User: The target is gamma-glutamylcyclotransferase: MTSDVDPERVILLFSYGTLQDPAVQLACFGRLLTGEPDTVAGYRRGTITIVEAGAPDPATYPILDASDDANDRVAGVVLTLDQAGLARADDYEGPEYRRVRVRTQSGRDAWVYIRA

The starting nanobody, numbered sequentially like the target: QVQLQESGGGLVQAGGSLRLSCAASGRTLDRAFLGWFRQAPGKEREFVATIRWSGGNTYYTDSVKGRFTISRDNAKNTVYLQMNSLKPDDTAVYYCAALFGRPGSLTSESSYNYWGQGTQVTVSS

Folding the sequences together gives this model.
């Protein structure tokens, strides 16, 4: 049975972390991604410390939490993906993050990874 | 813990080819980056190439693009570096390295958690 996902459908991902790095994009997606600066309101940027499976030391990464202040804003970049790319982003971000839908301040419907 | 064991180094004439292997043991590599760094005499250790174990996508430093190919064999938990069109400037100790997690910089040696002992590659003119 073939997938009913349109491979040409544009998927937008708001990135505030390392998925913006071109080397990471090439190593995770096999290509550079088109990106445009944007912001998301109603979230605040914090940090999370993760002891990655296999790693000897913890590492610290940015993470978003929903904010009670609707004026809180997070700057980032909206990356353009396809469905395969979204699956690879899920694999990269791991279980400490979950993906939710947002409307960016420029009016884009995008995914964002937040605290799981 | 992860152990990395390089092999395949040696002496080769300029223009020749050599294939390095790095066997990984101890943990699954599902979300790892496996890569190669090298250190020439009197120089700092520098990034050469990396592969994302999941998906198999790769990233190379500019000086080796088109000449070196990193690849992996899932069944053997082994990463390879095929080095073609070798130059004397490629002479170095080559180190296999593994990164678990999300890198701050994919090309920085400080991002990599585990290291092999190194294998010498010498390219004669």
């Amino acid at each position: 049975m073939t997938s009913d996902v349109d491979p040409e459908r544009v998927i937008l991902l708001f990135s505030y972390g390392t998925l913006q790095d071109p080397a990471v994009q090439l190593a995770c997606f096999g290509r550079l991604l088109t990106g445009e600066p944007d912001t998301v309101a109603g979230y605040r940027r914090g940090t999370i410390t993760i002891v990655e499976a296999g790693a000897p030391d913890p590492a610290t990464y940015p993470i978003l939490d929903a904010s009670d202040d609707a004026n809180d804003r997070v700057a980032g970049v909206v990356l353009t993906l396809d469905q395969a790319g979204l699956a690879r982003a899920d694999d990269y971000e791991g279980p400490e993050y979950r993906r939710v839908r947002v409307r960016t301040q420029s009016g884009r419907d995008a995914w964002v990874y937040i605290r799981a | 813990q992860v152990q990395l064991q390089e092999s395949g180094g040696g002496l080769v004439q300029a223009g020749g080819s050599l294939r390095l292997s790095c066997a990984a043991s101890g943990r699954t590599l599902d979300r790892a980056f496996l890569g190669w760094f090298r250190q020439a005499p009197g120089k700092e250790r520098e990034f050469v190439a990396t592969i994302r174990w999941s998906g198999g996508n790769t990233y190379y430093t500019d000086s080796v693009k088109g000449r070196f190919t990193i690849s992996r064999d899932n069944a053997k938990n082994t990463v390879y570096l095929q080095m073609n069109s070798l130059k004397p400037d490629d002479t170095a100790v080559y180190y296999c390295a593994a990164l678990f997690g999300r890198p701050g910089s994919l090309t920085s040696e400080s991002s990599y958690n585990y290291w092999g002992q190194g294998t010498q590659v010498t390219v004669s003119s």

Reply: Every structure and outcome here is a computed prediction, not a laboratory measurement.

User: How is predicted binding affected by the nanobody substitutions Phe33→Ile and Asn113→Leu together?

Reply: Very negatively. Phe33 in CDR1 rests against target Ala27, Cys28 and Tyr92, while Asn113 in CDR3 meets target Ala55 and Pro56. The variant has no reliable placement on the target. Isoleucine may not cover the surface that the ring does, but neither substitution is tested alone.

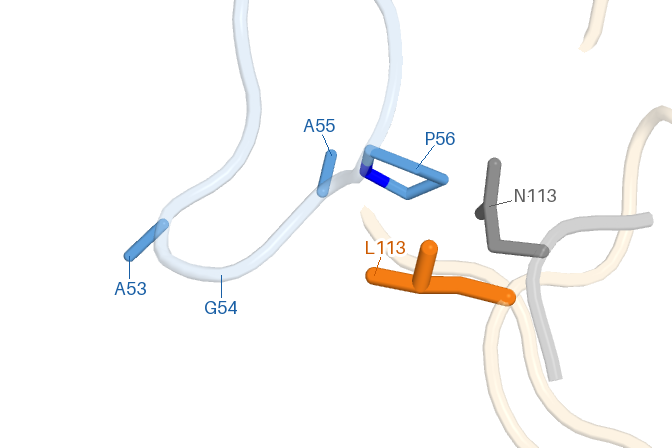
Asn113→Leu, with the old side chain gray, the new one orange, and target Ala53, Gly54, Ala55 and Pro56 blue. Throughout, dashed lines are the polar contacts of just the one model drawn; some don't hold up in repeat predictions, and the text doesn't count them.

User: Assess whether the variant with Arg31→Trp and Phe100→Gln is likely to gain or lose affinity.

Reply: It is predicted to lose a great deal. Arg31 in CDR1 hydrogen-bonds to the backbone of target Asp91 and Tyr92, whereas Phe100 in CDR3 only grazes target Glu52 and Ala53. No convincing complex emerges, possibly because arginine's bonds are lost, though either change could be responsible.

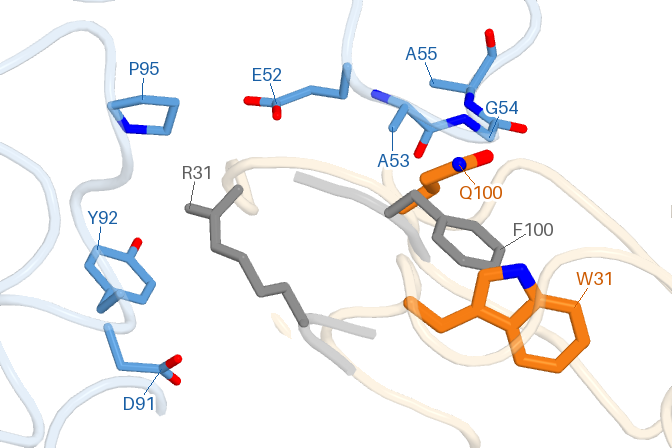
Arg31→Trp and Phe100→Gln, overlaid on the earlier pose, with target Glu52, Ala53, Asp91 and Tyr92.

User: What is your verdict on Ser54→Asn: a help, a hindrance, or neither for binding?

Reply: A major predicted hindrance. Ser54 in CDR2 hydrogen-bonds to target Asp91, and with asparagine the nanobody's position becomes uncertain. Asparagine can also form hydrogen bonds, so its greater size or different geometry may be the difficulty.

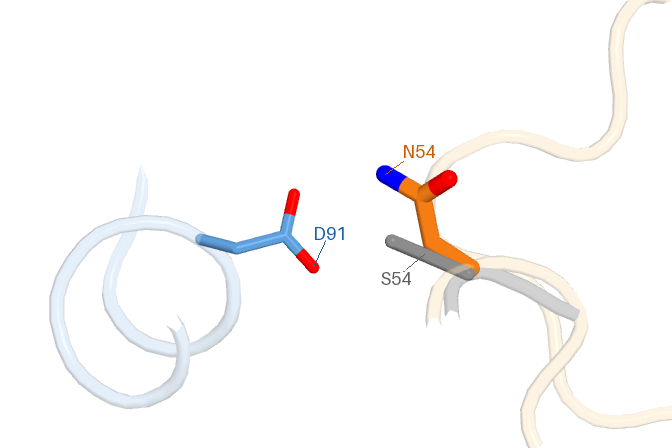
Ser54→Asn, overlaid on the earlier pose, with target Asp91.

User: How is binding affected by Arg31→Tyr alone?

Reply: Very negatively, in the prediction. Arginine's bonds to the backbone of target Asp91 and Tyr92 give way to no dependable interface. Both variants with an aromatic residue here fare badly, suggesting that this backbone suits a long, flexible hydrogen-bond donor.

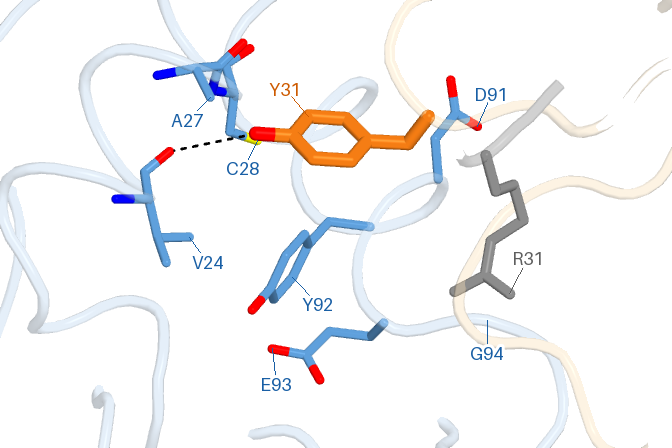
Arg31→Tyr, with target residues including Asp91, Tyr92 and Glu93.

User: Is a variant with Gly55→Arg and Arg102→Pro likely to gain or lose affinity?

Reply: A large loss is expected. Gly55 in CDR2 hardly reaches target Arg88, but Arg102 in CDR3 forms salt bridges with target Glu52 and Glu96, lies against Tyr61, Tyr92 and Glu93, and makes backbone-mediated hydrogen bonds with Tyr61 and Glu93. The variant cannot be placed reliably. Proline lacks arginine's reach and backbone NH, and a new arginine could repel target Arg88, so either may contribute.

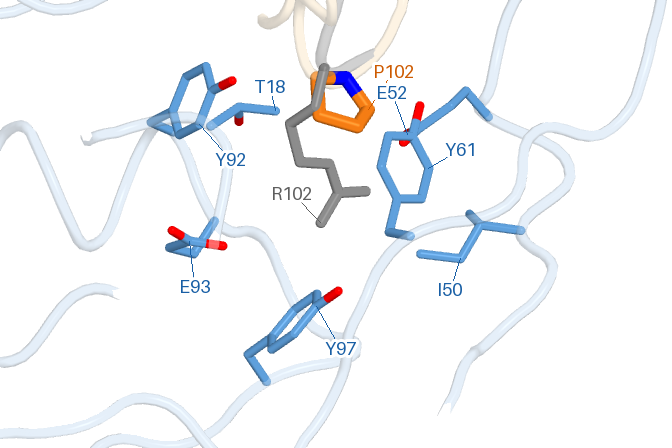
Arg102→Pro, overlaid on the earlier pose, with target Glu52, Tyr61, Tyr92 and Glu93.

User: Is Thr58→Val a help, a hindrance, or neither?

Reply: Neither, really, for predicted binding. Both side chains at this CDR2 position only brush target Leu26 and Ala27, which may be why exchanging a hydroxyl for a methyl matters little. The starting design remains the current lead.

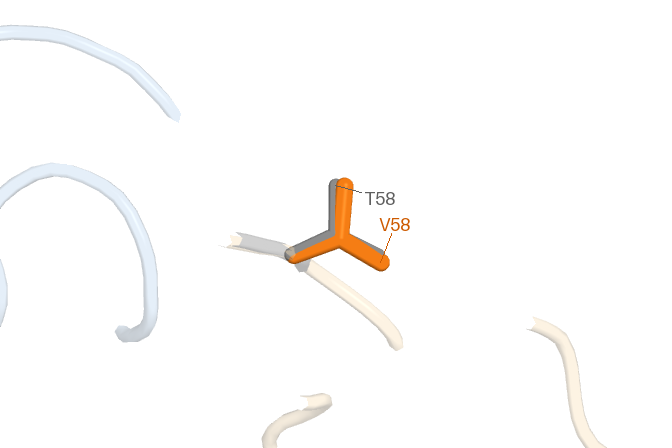
Thr58→Val, with no target residue close enough to draw.

User: What does Tyr114→Met do to binding?

Reply: Very little is predicted to change, and it is not kept. Tyr114 in CDR3 touches target Gly54 and hydrogen-bonds to its backbone. Methionine leans on target Pro56 instead, and that nonpolar contact may offset the loss.

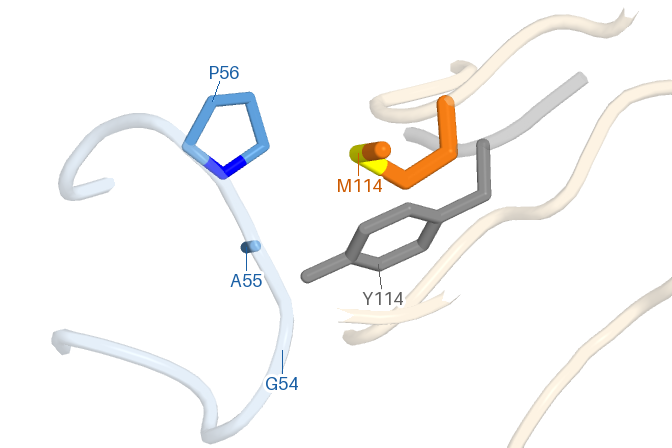
Tyr114→Met, with target Gly54, Ala55 and Pro56.

User: Assess whether Arg52→Ser is likely to raise or lower affinity.

Reply: It is expected to lower it sharply. Arg52 in CDR2 forms a salt bridge with target Asp91 and lies against Tyr92. With serine there is no trustworthy bound arrangement, plausibly because it supplies neither the charge nor the length.

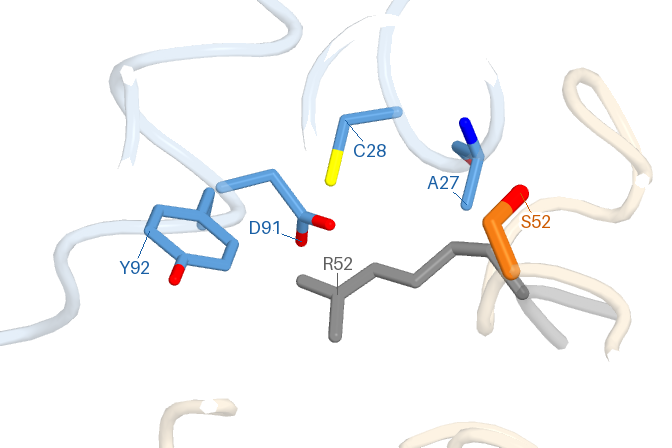
Arg52→Ser, overlaid on the earlier pose, with target Ala27, Cys28, Asp91 and Tyr92.

User: What is your verdict on Asn113→His?

Reply: A predicted help, and this variant becomes the current lead. Histidine sits against target Ala55 and Pro56, just as asparagine does. Its flat ring may fit that small nonpolar patch better, though the unchanged partners leave the reason open.

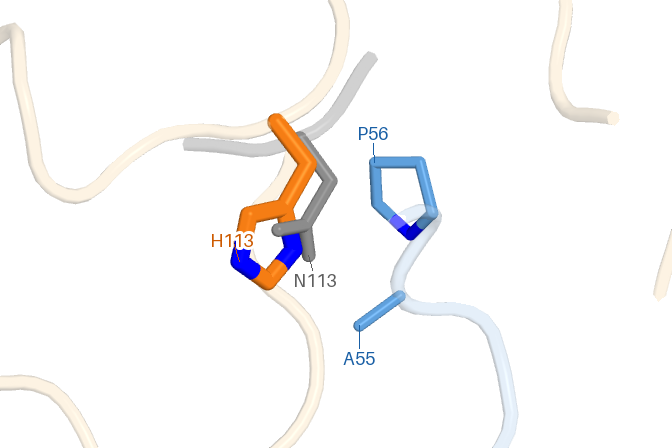
Asn113→His, with target Ala55 and Pro56.

User: With His113 in place, how is binding affected by Tyr59→Arg?

Reply: Very negatively, as modelled. Tyr59 in CDR2 covers target Ala23 and Leu26, and the arginine variant finds no clear placement. This nonpolar helix face probably suits a ring better than a charged group.

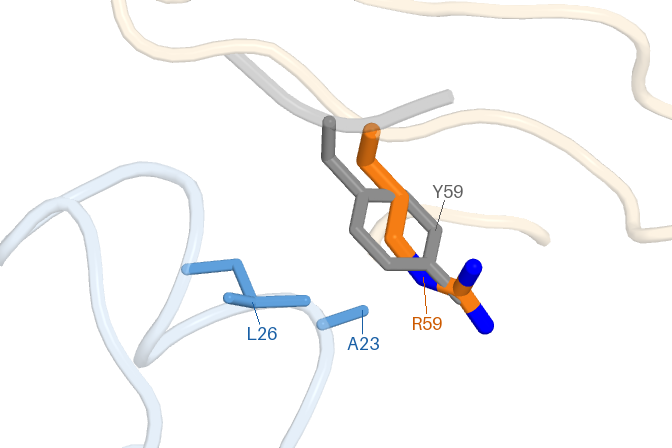
Tyr59→Arg, with target Ala23 and Leu26.

User: Is the Leu106→Lys variant likely to gain or lose affinity?

Reply: The prediction is a steep loss. Leu106 in CDR3 contacts target Ala23 on the same helix, and with lysine the complex is poorly defined. The cost of moving a charge out of water onto a nonpolar surface is a likely cause.

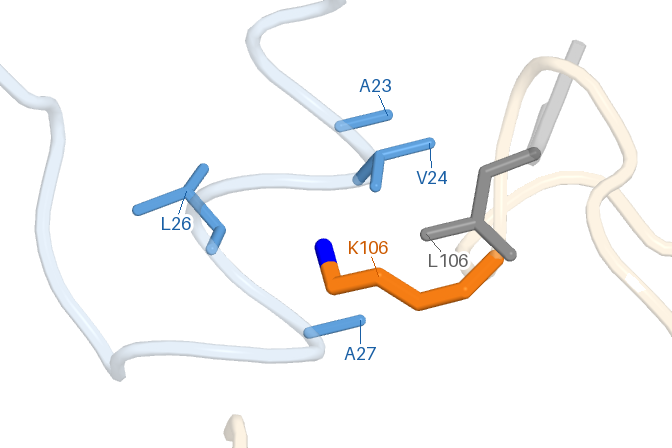
Leu106→Lys, with target Ala23, Val24, Leu26 and Ala27.

User: Do Thr58→Ala and Pro103→Ser together help, hinder, or neither?

Reply: They help predicted binding, and both join the current lead. Ala58, like threonine, only skims target Leu26 and Ala27. In CDR3, Pro103's packing against target Tyr92 gives way to a hydrogen bond from the Ser103 backbone to that residue. Elsewhere, nanobody Arg52 gains contact with target Ala27, while nanobody Ser54 loses its bond to target Asp91, so that bond appears dispensable. Freeing the backbone from proline's ring may explain the gain, but neither substitution is isolated.

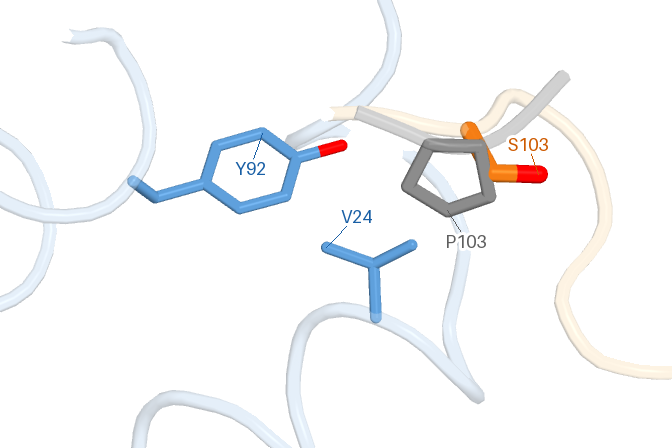
Pro103→Ser, with target Val24 and Tyr92.

User: How is binding affected by Ser103→Asp with Tyr114→Ser?

Reply: Negatively, by prediction, so neither is kept. Asp103 loses the backbone bond to target Tyr92 and scarcely meets it or Tyr61. Tyr114 bonds to the backbone of target Gly54 and touches Pro56 in the current lead, whereas Ser114 makes no lasting contact. Nanobody Arg102 trades its backbone bond to target Glu52 for bonds to Thr18 and Tyr92, and nanobody Arg31 loses a salt bridge it has with target Glu52 in the current lead. An added acid near an acidic surface, a shortened side chain at 114, or both could be responsible.

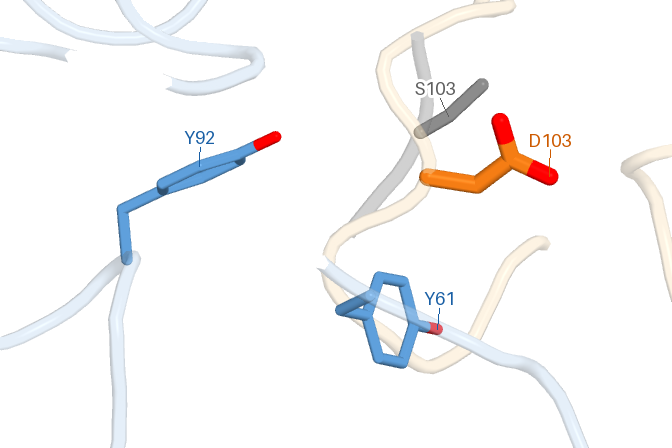
Ser103→Asp, with target Tyr61 and Tyr92.

User: Assess whether the Arg102→Lys variant is likely to gain or lose affinity.

Reply: It is predicted to gain, and becomes the current lead. Lysine keeps arginine's packing against target Tyr61, Tyr92 and Glu93, and the hydrogen bond to the Glu93 backbone. It gives up the salt bridges with target Glu52 and Glu96 and the backbone bonds to Glu52 and Tyr61. These contacts do not explain the improvement, but they suggest that the salt bridges are not essential.

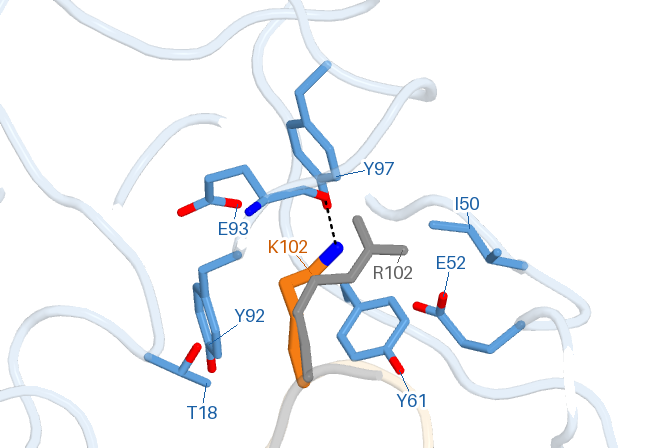
Arg102→Lys, with target Glu52, Tyr61, Tyr92 and Glu93.

User: What is your verdict on Asp30→Glu: a help, a hindrance, or neither?

Reply: Neither, really, as computed, so the current lead stands. Asp30 in CDR1 only grazes target Asp91, and glutamate holds no consistent contact, as might be expected at the interface's edge. Nanobody Arg52 loses a hydrogen bond to the backbone of target Asp91 without evident cost.

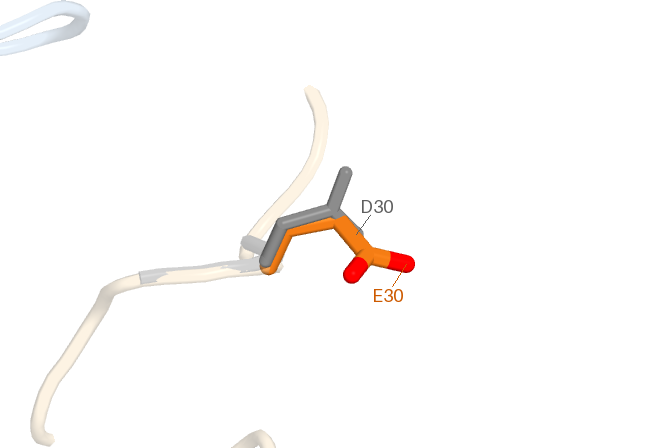
Asp30→Glu, with no target residue close enough to draw.

User: Which design is best overall?

Reply: The one carrying Thr58→Ala, Arg102→Lys, Pro103→Ser and Asn113→His. It is predicted to bind far better than the start, with a confidently modelled interface.

Its sequence: QVQLQESGGGLVQAGGSLRLSCAASGRTLDRAFLGWFRQAPGKEREFVATIRWSGGNAYYTDSVKGRFTISRDNAKNTVYLQMNSLKPDDTAVYYCAALFGKSGSLTSESSYHYWGQGTQVTVSS

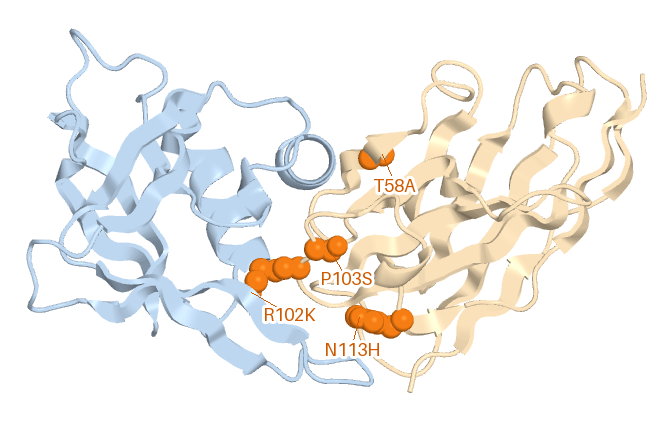
The whole final complex, with the target pale blue, the nanobody pale orange, and side chains that differ from the start as orange spheres.

User: What does this target want from a binder?

Reply: Around target Asp91, Tyr92 and Glu93, the predictions favor long, positive side chains that can donate hydrogen bonds: nanobody Arg31, Arg52 and, at 102, lysine over arginine. Nanobody Ser103 adds a backbone bond there, though it is favored only as tested alongside Ala58.

Against the target helix from Ala23 to Cys28, they favor aromatic or nonpolar residues, supplied by nanobody Phe33, Tyr59 and Leu106, with Asn57 also in contact. The target loop from Ala53 to Pro56 takes the rings of nanobody Phe100, His113 and Tyr114, with Arg27 touching it too, and methionine is tolerated at 114.

On the nanobody, the predictions argue against positive charge at 59 or 106, an aromatic ring at 31, shortening Arg52 to serine, and enlarging Ser54 to asparagine. Ile33, Pro102, Asp103 and Ser114 are suspect, but appear only in paired substitutions. Conservative changes at peripheral positions 30 and 58 make little predicted difference.